User: My nanobody covers a patch of helices and an adjoining loop on the bacterial DNA protection during starvation protein. What holds it there?

Target: MKTSIGIKDADLKKVAKLLNVLLADEHILYMKTRNAHWNVEGADFHAAHLFLESQYDELAEVIDEIAERVRTLGHYAVGTFDKYLKLTRLTESTSEKTDSQSYYKELLADHEAIAMALRADISVVEETADNGTEDFLVGLLEKHEKMAWMLRAHFIK

Starting nanobody: QVQLQESGGGLVQAGGSLRLSCTTSGFPLRIHGMSWFRQAPGEEREFVGAIDSIDEETDYADSVKGRFTISRDNAKNTFYLQMNSLKTEDTAVYYCAKGNTIFYSRDPEKNPYWGQGTQVTVSS

Predicted starting complex, target first:
Amino acid sequence: MKTSIGIKDADLKKVAKLLNVLLADEHILYMKTRNAHWNVEGADFHAAHLFLESQYDELAEVIDEIAERVRTLGHYAVGTFDKYLKLTRLTESTSEKTDSQSYYKELLADHEAIAMALRADISVVEETADNGTEDFLVGLLEKHEKMAWMLRAHFIK
Amino acid sequence: QVQLQESGGGLVQAGGSLRLSCTTSGFPLRIHGMSWFRQAPGEEREFVGAIDSIDEETDYADSVKGRFTISRDNAKNTFYLQMNSLKTEDTAVYYCAKGNTIFYSRDPEKNPYWGQGTQVTVSS
Repeated sequence: MKTSIGIKDADLKKVAKLLNVLLADEHILYMKTRNAHWNVEGADFHAAHLFLESQYDELAEVIDEIAERVRTLGHYAVGTFDKYLKLTRLTESTSEKTDSQSYYKELLADHEAIAMALRADISVVEETADNGTEDFLVGLLEKHEKMAWMLRAHFIK
Repeated sequence: QVQLQESGGGLVQAGGSLRLSCTTSGFPLRIHGMSWFRQAPGEEREFVGAIDSIDEETDYADSVKGRFTISRDNAKNTFYLQMNSLKTEDTAVYYCAKGNTIFYSRDPEKNPYWGQGTQVTVSS
């Protein structure tokens, strides 16, 4: 059944495409964070292991919220790894380092990239009647900024 | 840094065909919509066509529908314009363009990134 919520069909499609790209980004980041959680080594292992778990737990909630927003707009969420790899703006890791600092640096860069993408995405949504998605993306931006700060705090200047 | 470079322009007789290429770097082509524009002497830049990054749907100006085809090769970071049944009115400098988001725009002012352009001259 077609949505009738005061947003033009073309704009619903546009916002859904944007959200599905973001959904792909979040899955890649989620898996990179999980990988770091599993494979980190060093004297700070226990702290790093728990910290990384807290971050991917938050990303799992973000993932679900994005997919359900796509569904709310009347479109289908992307649900396959093949499509995530094709849609994502992020790059999978090629590093062989397993220390926490190396993982945190890579994850921090990804959170910052998503934050910049969210700023651009918000500008697109602002031109539509989809105030709900605009507010949603601003919320995600704040979450990524906070997660980025938590990663950044591990680096001595 | 985003870089766009057009090639493949030249002189062609009316009714002929030409394929333009836009080589890209500094961004992932596979997830960005891309546009072709053209500019005849003394005229403003005119939208020619575009391809959507995600579903690869194409959009064409009415003046070129059925004659021009847009495609891309993500592995080669190259964006193409196949021009068939060329007319003298198609004579222009052709540009590839990219916006700031994953979406293309028909509005030249919403595209901050442009190539240097390639000349297409269609003789009668």

Reply: All structures and binding effects described here are computed, not measured. Numbering runs sequentially along each chain, not by an antibody scheme.

CDR1 lies against the target's loop around Arg89. In CDR2, Asp52 and Asp55 form salt bridges with target Lys17, while Ile54 rests on target Lys17, Val21 and Leu87. CDR3 sets Thr101, Ile102 and Phe103 against the helices, around target Leu18, Val21 and Val124.

User: Is a candidate with Arg30→Lys and Asn111→Tyr an upgrade or a downgrade for binding?

Reply: A predicted upgrade, so it becomes the template, the design that receives further edits. Binder Arg30 hydrogen-bonds to the backbone of target Lys86 and Thr88. Lys30 instead lies against target Arg89, pairs with it backbone to backbone, and bonds to the Leu90 backbone. Binder Leu29 and His32 gain contacts as Ile31 and Glu57 lose theirs. Neither residue at 111 touches the target steadily, so position 30 is the likelier cause, though it is not isolated.

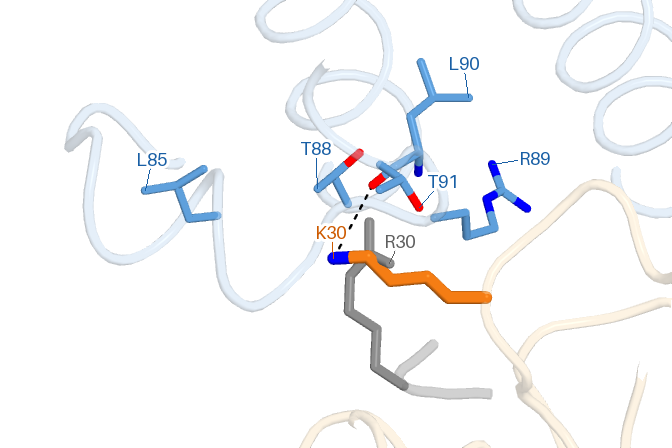
Arg30→Lys near target Thr88, Arg89 and Leu90, with the old binder overlaid on the new pose, the old side chain gray, the new one orange and target residues blue. Only one of the repeated predictions is pictured each time, with dashes for its possible hydrogen bonds; some don't hold up in repeat predictions, and the text doesn't count them.

User: Does Leu29→Phe with Ile54→Phe make a stronger binder than the template?

Reply: No, it is predicted to be far weaker. In the template, Leu29 touches target Arg89 and Ala113, and Ile54 touches target Lys17, Val21 and Leu87. Aromatic rings may be too bulky for either spot, but the candidate has no reliable placement to show this.

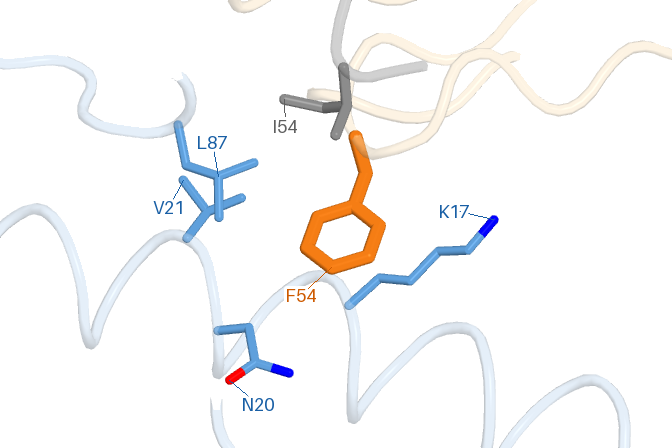
Ile54→Phe beside target Lys17, Val21 and Leu87.

User: How would you describe the impact of Leu29→Ile, Lys30→Val and Thr101→Met?

Reply: Strongly negative, by prediction. The edits alter the template's contacts with target Arg89 and, through Thr101, with target Ala120 and Val124. Isoleucine and valine branch close to the backbone and might fit the loop poorly, but the new contacts are uncertain.

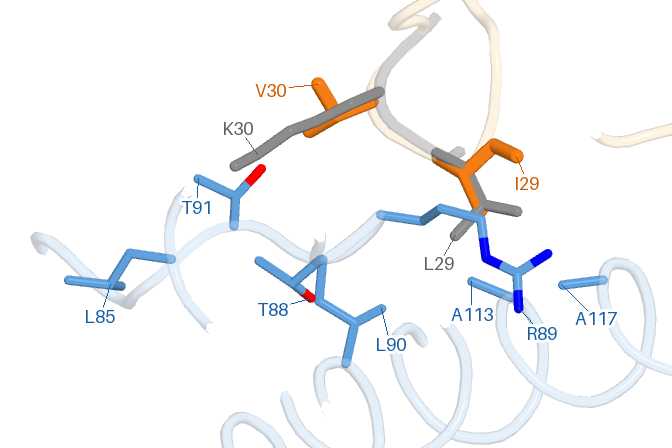
Lys30→Val and Leu29→Ile near target Arg89, Leu90 and Ala113.

User: Does the Leu29→Met candidate bind more tightly than the template?

Reply: Yes, it is modelled to bind more tightly and becomes the template. Met29 keeps leucine's contacts with target Arg89 and Ala113 and also reaches Leu90, Ile114 and Ala117. Its longer, flexible, nonpolar chain seems to settle further between loop and helix. Elsewhere, binder His32 gains a hydrogen bond to the target's Thr88 backbone, and binder Ile102 leaves target Lys17.

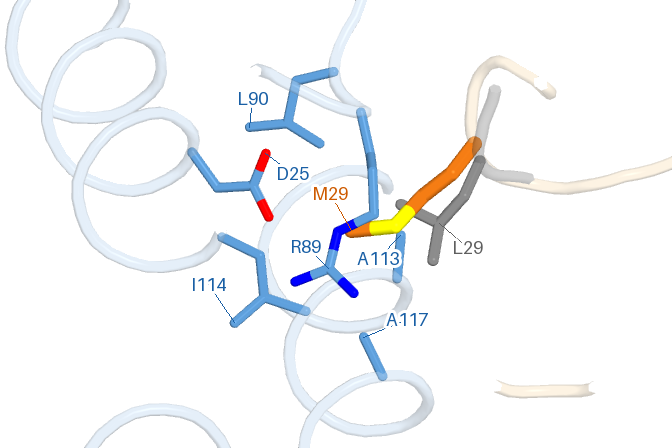
Leu29→Met among target Arg89, Leu90, Ala113, Ile114 and Ala117.

User: Are Pro28→Ile, Lys30→Tyr and Lys110→Asn together an upgrade or a downgrade?

Reply: A large predicted downgrade. The template's Pro28 rests on target Ala113 and Met116, its Lys30 engages target Thr88 through Leu90, and its Lys110 only grazes target Glu127. Disturbing CDR1 is a plausible cause, although no dependable arrangement emerges for this candidate.

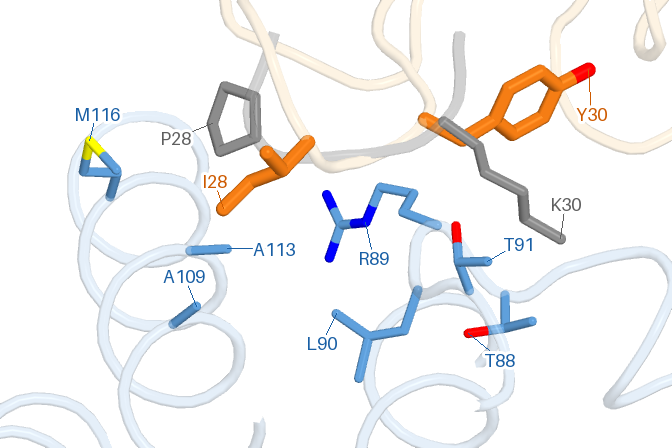
Lys30→Tyr and Pro28→Ile, overlaid on the earlier pose, near target Arg89, Ala113 and Met116.

User: Is a candidate with Met29→Leu, Asp55→Glu and Asn100→Glu a stronger binder?

Reply: Yes, it is computed to be stronger, and all three edits enter the template. Leu29 gives up methionine's extra reach. Glu55 keeps the salt bridge to target Lys17 and, being longer, also lies against it. Position 100 only brushes target Ala120, before and after. Binder His32 gains a bond to the target's Leu87 backbone and Ile102 regains target Lys17, while Lys30 loses its bond to target Thr88. Since methionine beats leucine as a lone edit, the glutamates probably supply the gain, singly or together.

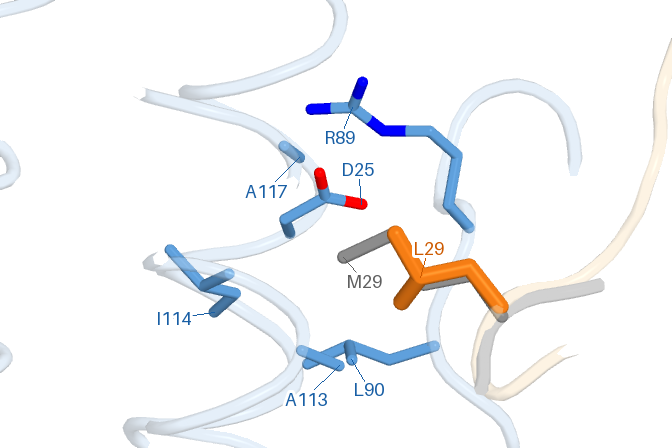
Met29→Leu among target Arg89, Leu90, Ala113 and Ala117.

User: What is the impact of Lys30→Asp alone?

Reply: Sharply negative, the predictions say. Binder Lys30 lies along target Thr88 and Arg89 and pairs with the Arg89 backbone, whereas Asp30 cannot be placed with confidence. An acid near arginine sounds attractive, but this site may depend on lysine's long hydrocarbon stem, or dislike negative charge near the loop's carbonyls.

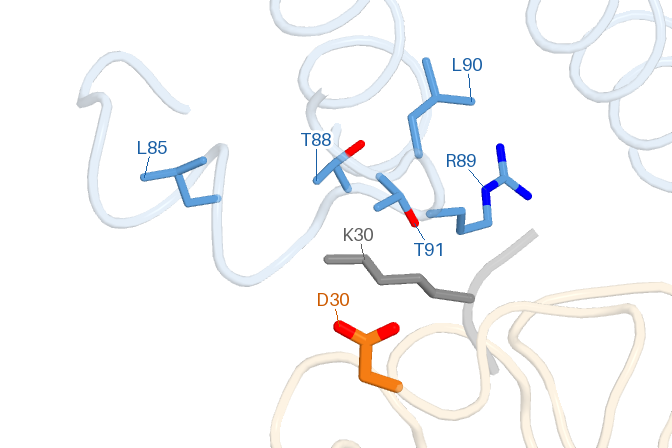
Lys30→Asp, overlaid on the earlier pose, beside target Thr88, Arg89 and Leu90.

User: Do Lys30→Trp and His32→Leu tighten binding?

Reply: No, the expected binding is much looser. The template's His32 hydrogen-bonds to the backbone of target Leu87 and Thr88, next to where Lys30 sits. A leucine side chain cannot make such bonds, and tryptophan may crowd the loop. Either could matter, as the candidate's position is unresolved.

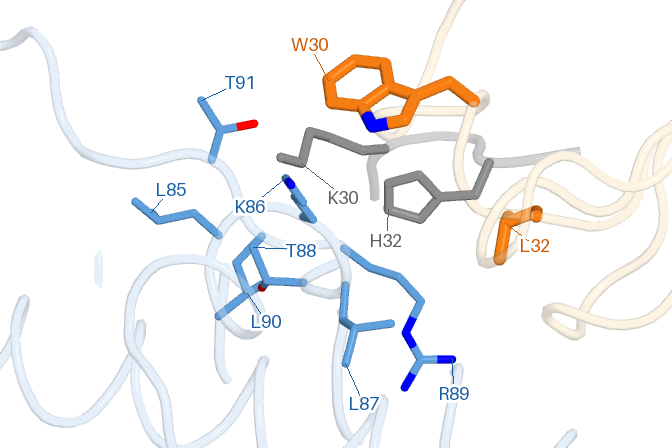
Lys30→Trp and His32→Leu, overlaid on the earlier pose, near target Leu87, Thr88 and Arg89.

User: Upgrade or downgrade for Lys30→Arg, Ile54→Val and Thr101→Ala?

Reply: A steep computed downgrade. Shortening binder Ile54 could cost contact with target Lys17 and Leu87, and shortening Thr101 could do the same at target Ala120 and Val124. Arginine keeps the charge at 30 but changes its shape. Without a trustworthy complex, these remain guesses.

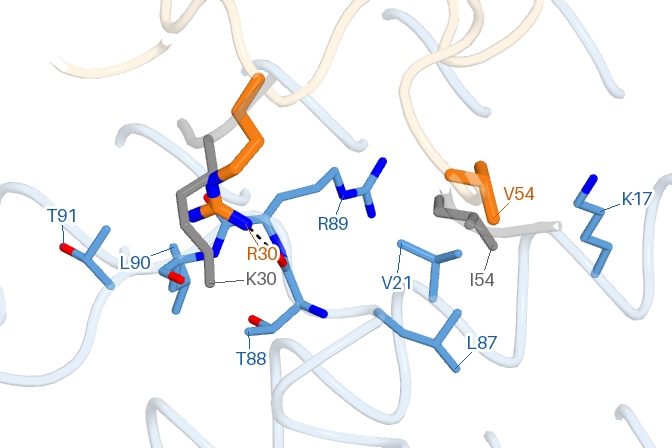
Lys30→Arg and Ile54→Val with target Lys17, Val21, Leu87 and Arg89.

User: Is the candidate with Lys30→Arg, Glu55→Asp and Tyr111→Asn stronger than the template?

Reply: No, far weaker in the predictions. These reversions leave the starting nanobody with only Glu100 added, and its docking is uncertain. Glu100 alone therefore seems insufficient. The template's Lys30 on the target loop and Glu55 on target Lys17 probably matter more than Tyr111, which has no lasting contact.

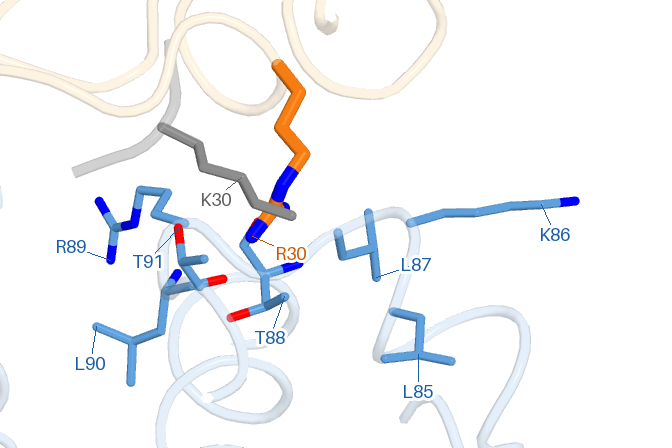
Lys30→Arg, overlaid on the earlier pose, near target Lys86, Thr88 and Arg89.

User: How do Leu29→Arg, Asp52→Trp and Glu55→Tyr affect binding?

Reply: Very negatively, as modelled. Arg29 still touches target Arg89, bringing like charges together, but loses Ala113. Trp52 makes no steady contact and Tyr55 moves to target Leu87, so neither retains the salt bridge to target Lys17. Binder Ile54 and Ile102 also leave that lysine. Binder Glu57 pairs with it instead, and Lys30 bonds to the target's Leu85 backbone, but these apparently do not compensate.

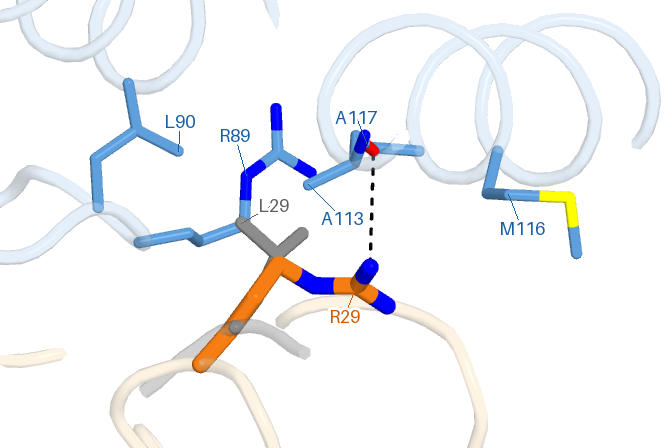
Leu29→Arg near target Arg89, Ala113 and Met116.

User: Does the Leu29→Ala candidate hold the target more tightly?

Reply: No, it is predicted to hold much less tightly. Leu29 spans target Arg89 and Ala113, while Ala29 touches nothing consistently, and binder Lys30 also stops resting against Arg89. This lone edit suggests that position 29 needs enough nonpolar bulk to bridge loop and helix and support its neighbour.

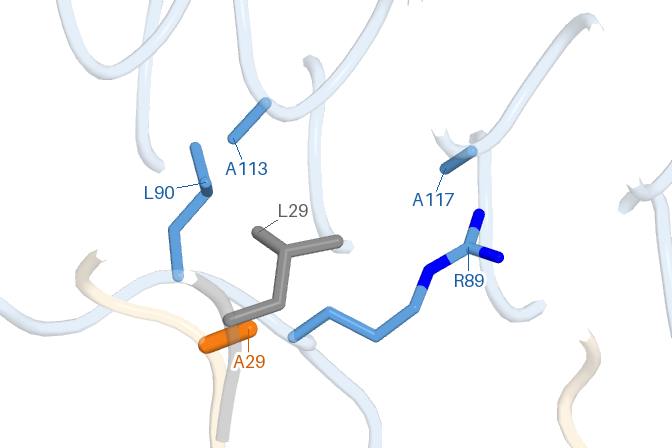
Leu29→Ala beside target Arg89, Leu90, Ala113 and Ala117.

User: Is combining Lys30→Arg, Glu56→Asp and Gly99→Pro an upgrade or a downgrade?

Reply: A major downgrade is expected. Of the replaced residues, only Lys30 steadily touches the target, at Thr88 and Arg89. Arginine may upset that fit, or proline may distort CDR3 by restricting its backbone. The candidate's placement is too doubtful to distinguish these.

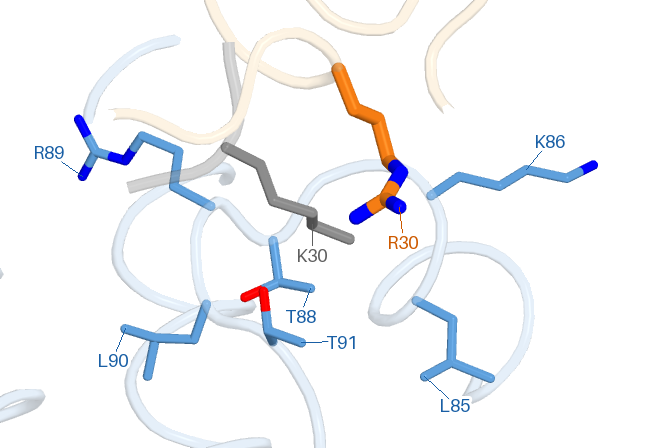
Lys30→Arg, overlaid on the earlier pose, beside target Thr88, Arg89 and Leu90.

User: Do Leu29→Asp, Ile54→Trp and Phe103→Asp give a stronger binder?

Reply: No, a far weaker one by computation. The template's Phe103 lies on target Lys14, Leu18 and Val124, and its Leu29 on target Arg89 and Ala113. Aspartates put charge where nonpolar side chains fit, and tryptophan may overfill the space by target Lys17 and Leu87. No clear binding geometry confirms either idea.

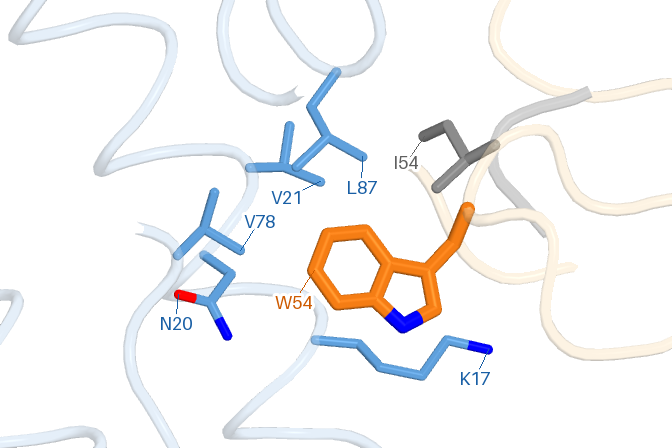
Ile54→Trp near target Lys17, Val21 and Leu87.

User: How would you describe the effect of Lys30→Tyr, Glu100→Phe and Phe103→Tyr?

Reply: Strongly negative for predicted binding. Tyr30 keeps the backbone pairing with target Arg89 but loses lysine's packing against Thr88 and Arg89. Phe100 reaches target Met116 and Ala117 and bonds to Arg89 through its own backbone. Tyr103 keeps phenylalanine's contacts, adds target Lys17 and bonds to the Lys14 backbone. Binder Thr101 and Lys110 also gain polar links to target Asp121 and Glu127, respectively. The loss at 30 may matter, but these mostly richer contacts do not explain the result.

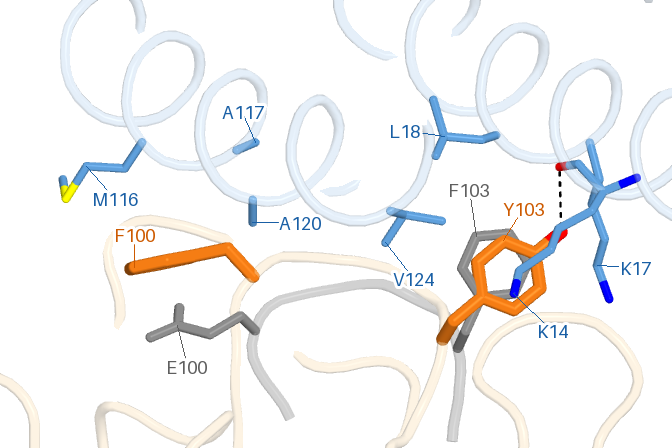
Phe103→Tyr and Glu100→Phe with target Lys14, Leu18, Met116 and Val124.

User: Does the Pro28→Asn candidate bind more tightly than the template?

Reply: No, far less tightly, according to the prediction. Binder Pro28 only skims target Ala113 and Met116, and its replacement, Asn28, cannot be located reliably. Contacts explain little here, though proline's rigidity may help shape CDR1.

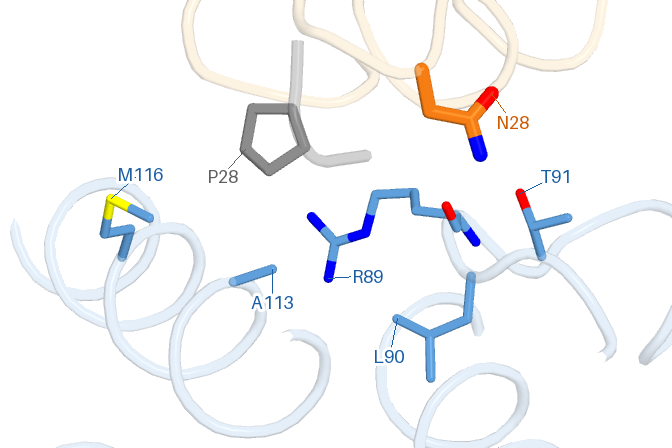
Pro28→Asn, overlaid on the earlier pose, near target Ala113 and Met116.

User: Which design comes out best overall?

Reply: The template carrying Arg30→Lys, Asp55→Glu, Asn100→Glu and Asn111→Tyr. It is predicted to bind far better than the starting nanobody, with moderate confidence in its interface.

Its sequence: QVQLQESGGGLVQAGGSLRLSCTTSGFPLKIHGMSWFRQAPGEEREFVGAIDSIEEETDYADSVKGRFTISRDNAKNTFYLQMNSLKTEDTAVYYCAKGETIFYSRDPEKYPYWGQGTQVTVSS

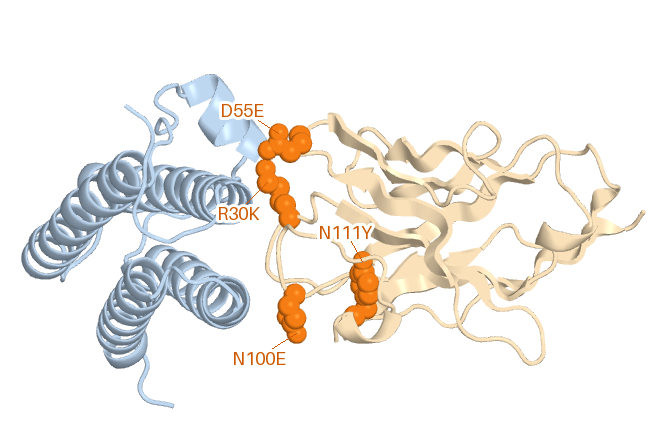
The whole final complex, with the target pale blue, the binder pale orange and side chains that differ from the start as orange spheres.

User: What does this target want from a binder?

Reply: At the target's Arg89 loop, the predictions favor leucine or methionine at binder position 29, lysine at 30 and a hydrogen-bonding histidine at 32, with Pro28 retained. Around target Lys17, they favor the binder's acidic Asp52 and Glu55 beside the medium-sized, nonpolar Ile54. On the helices, the best design keeps a small Thr101 and hydrophobic Ile102 and Phe103.

Single edits argue against asparagine at 28, alanine at 29 and aspartate at 30. Combined edits warn, less specifically, against other replacements for Lys30, aromatic bulk at 54, charge at 103 and removing the acids that face target Lys17.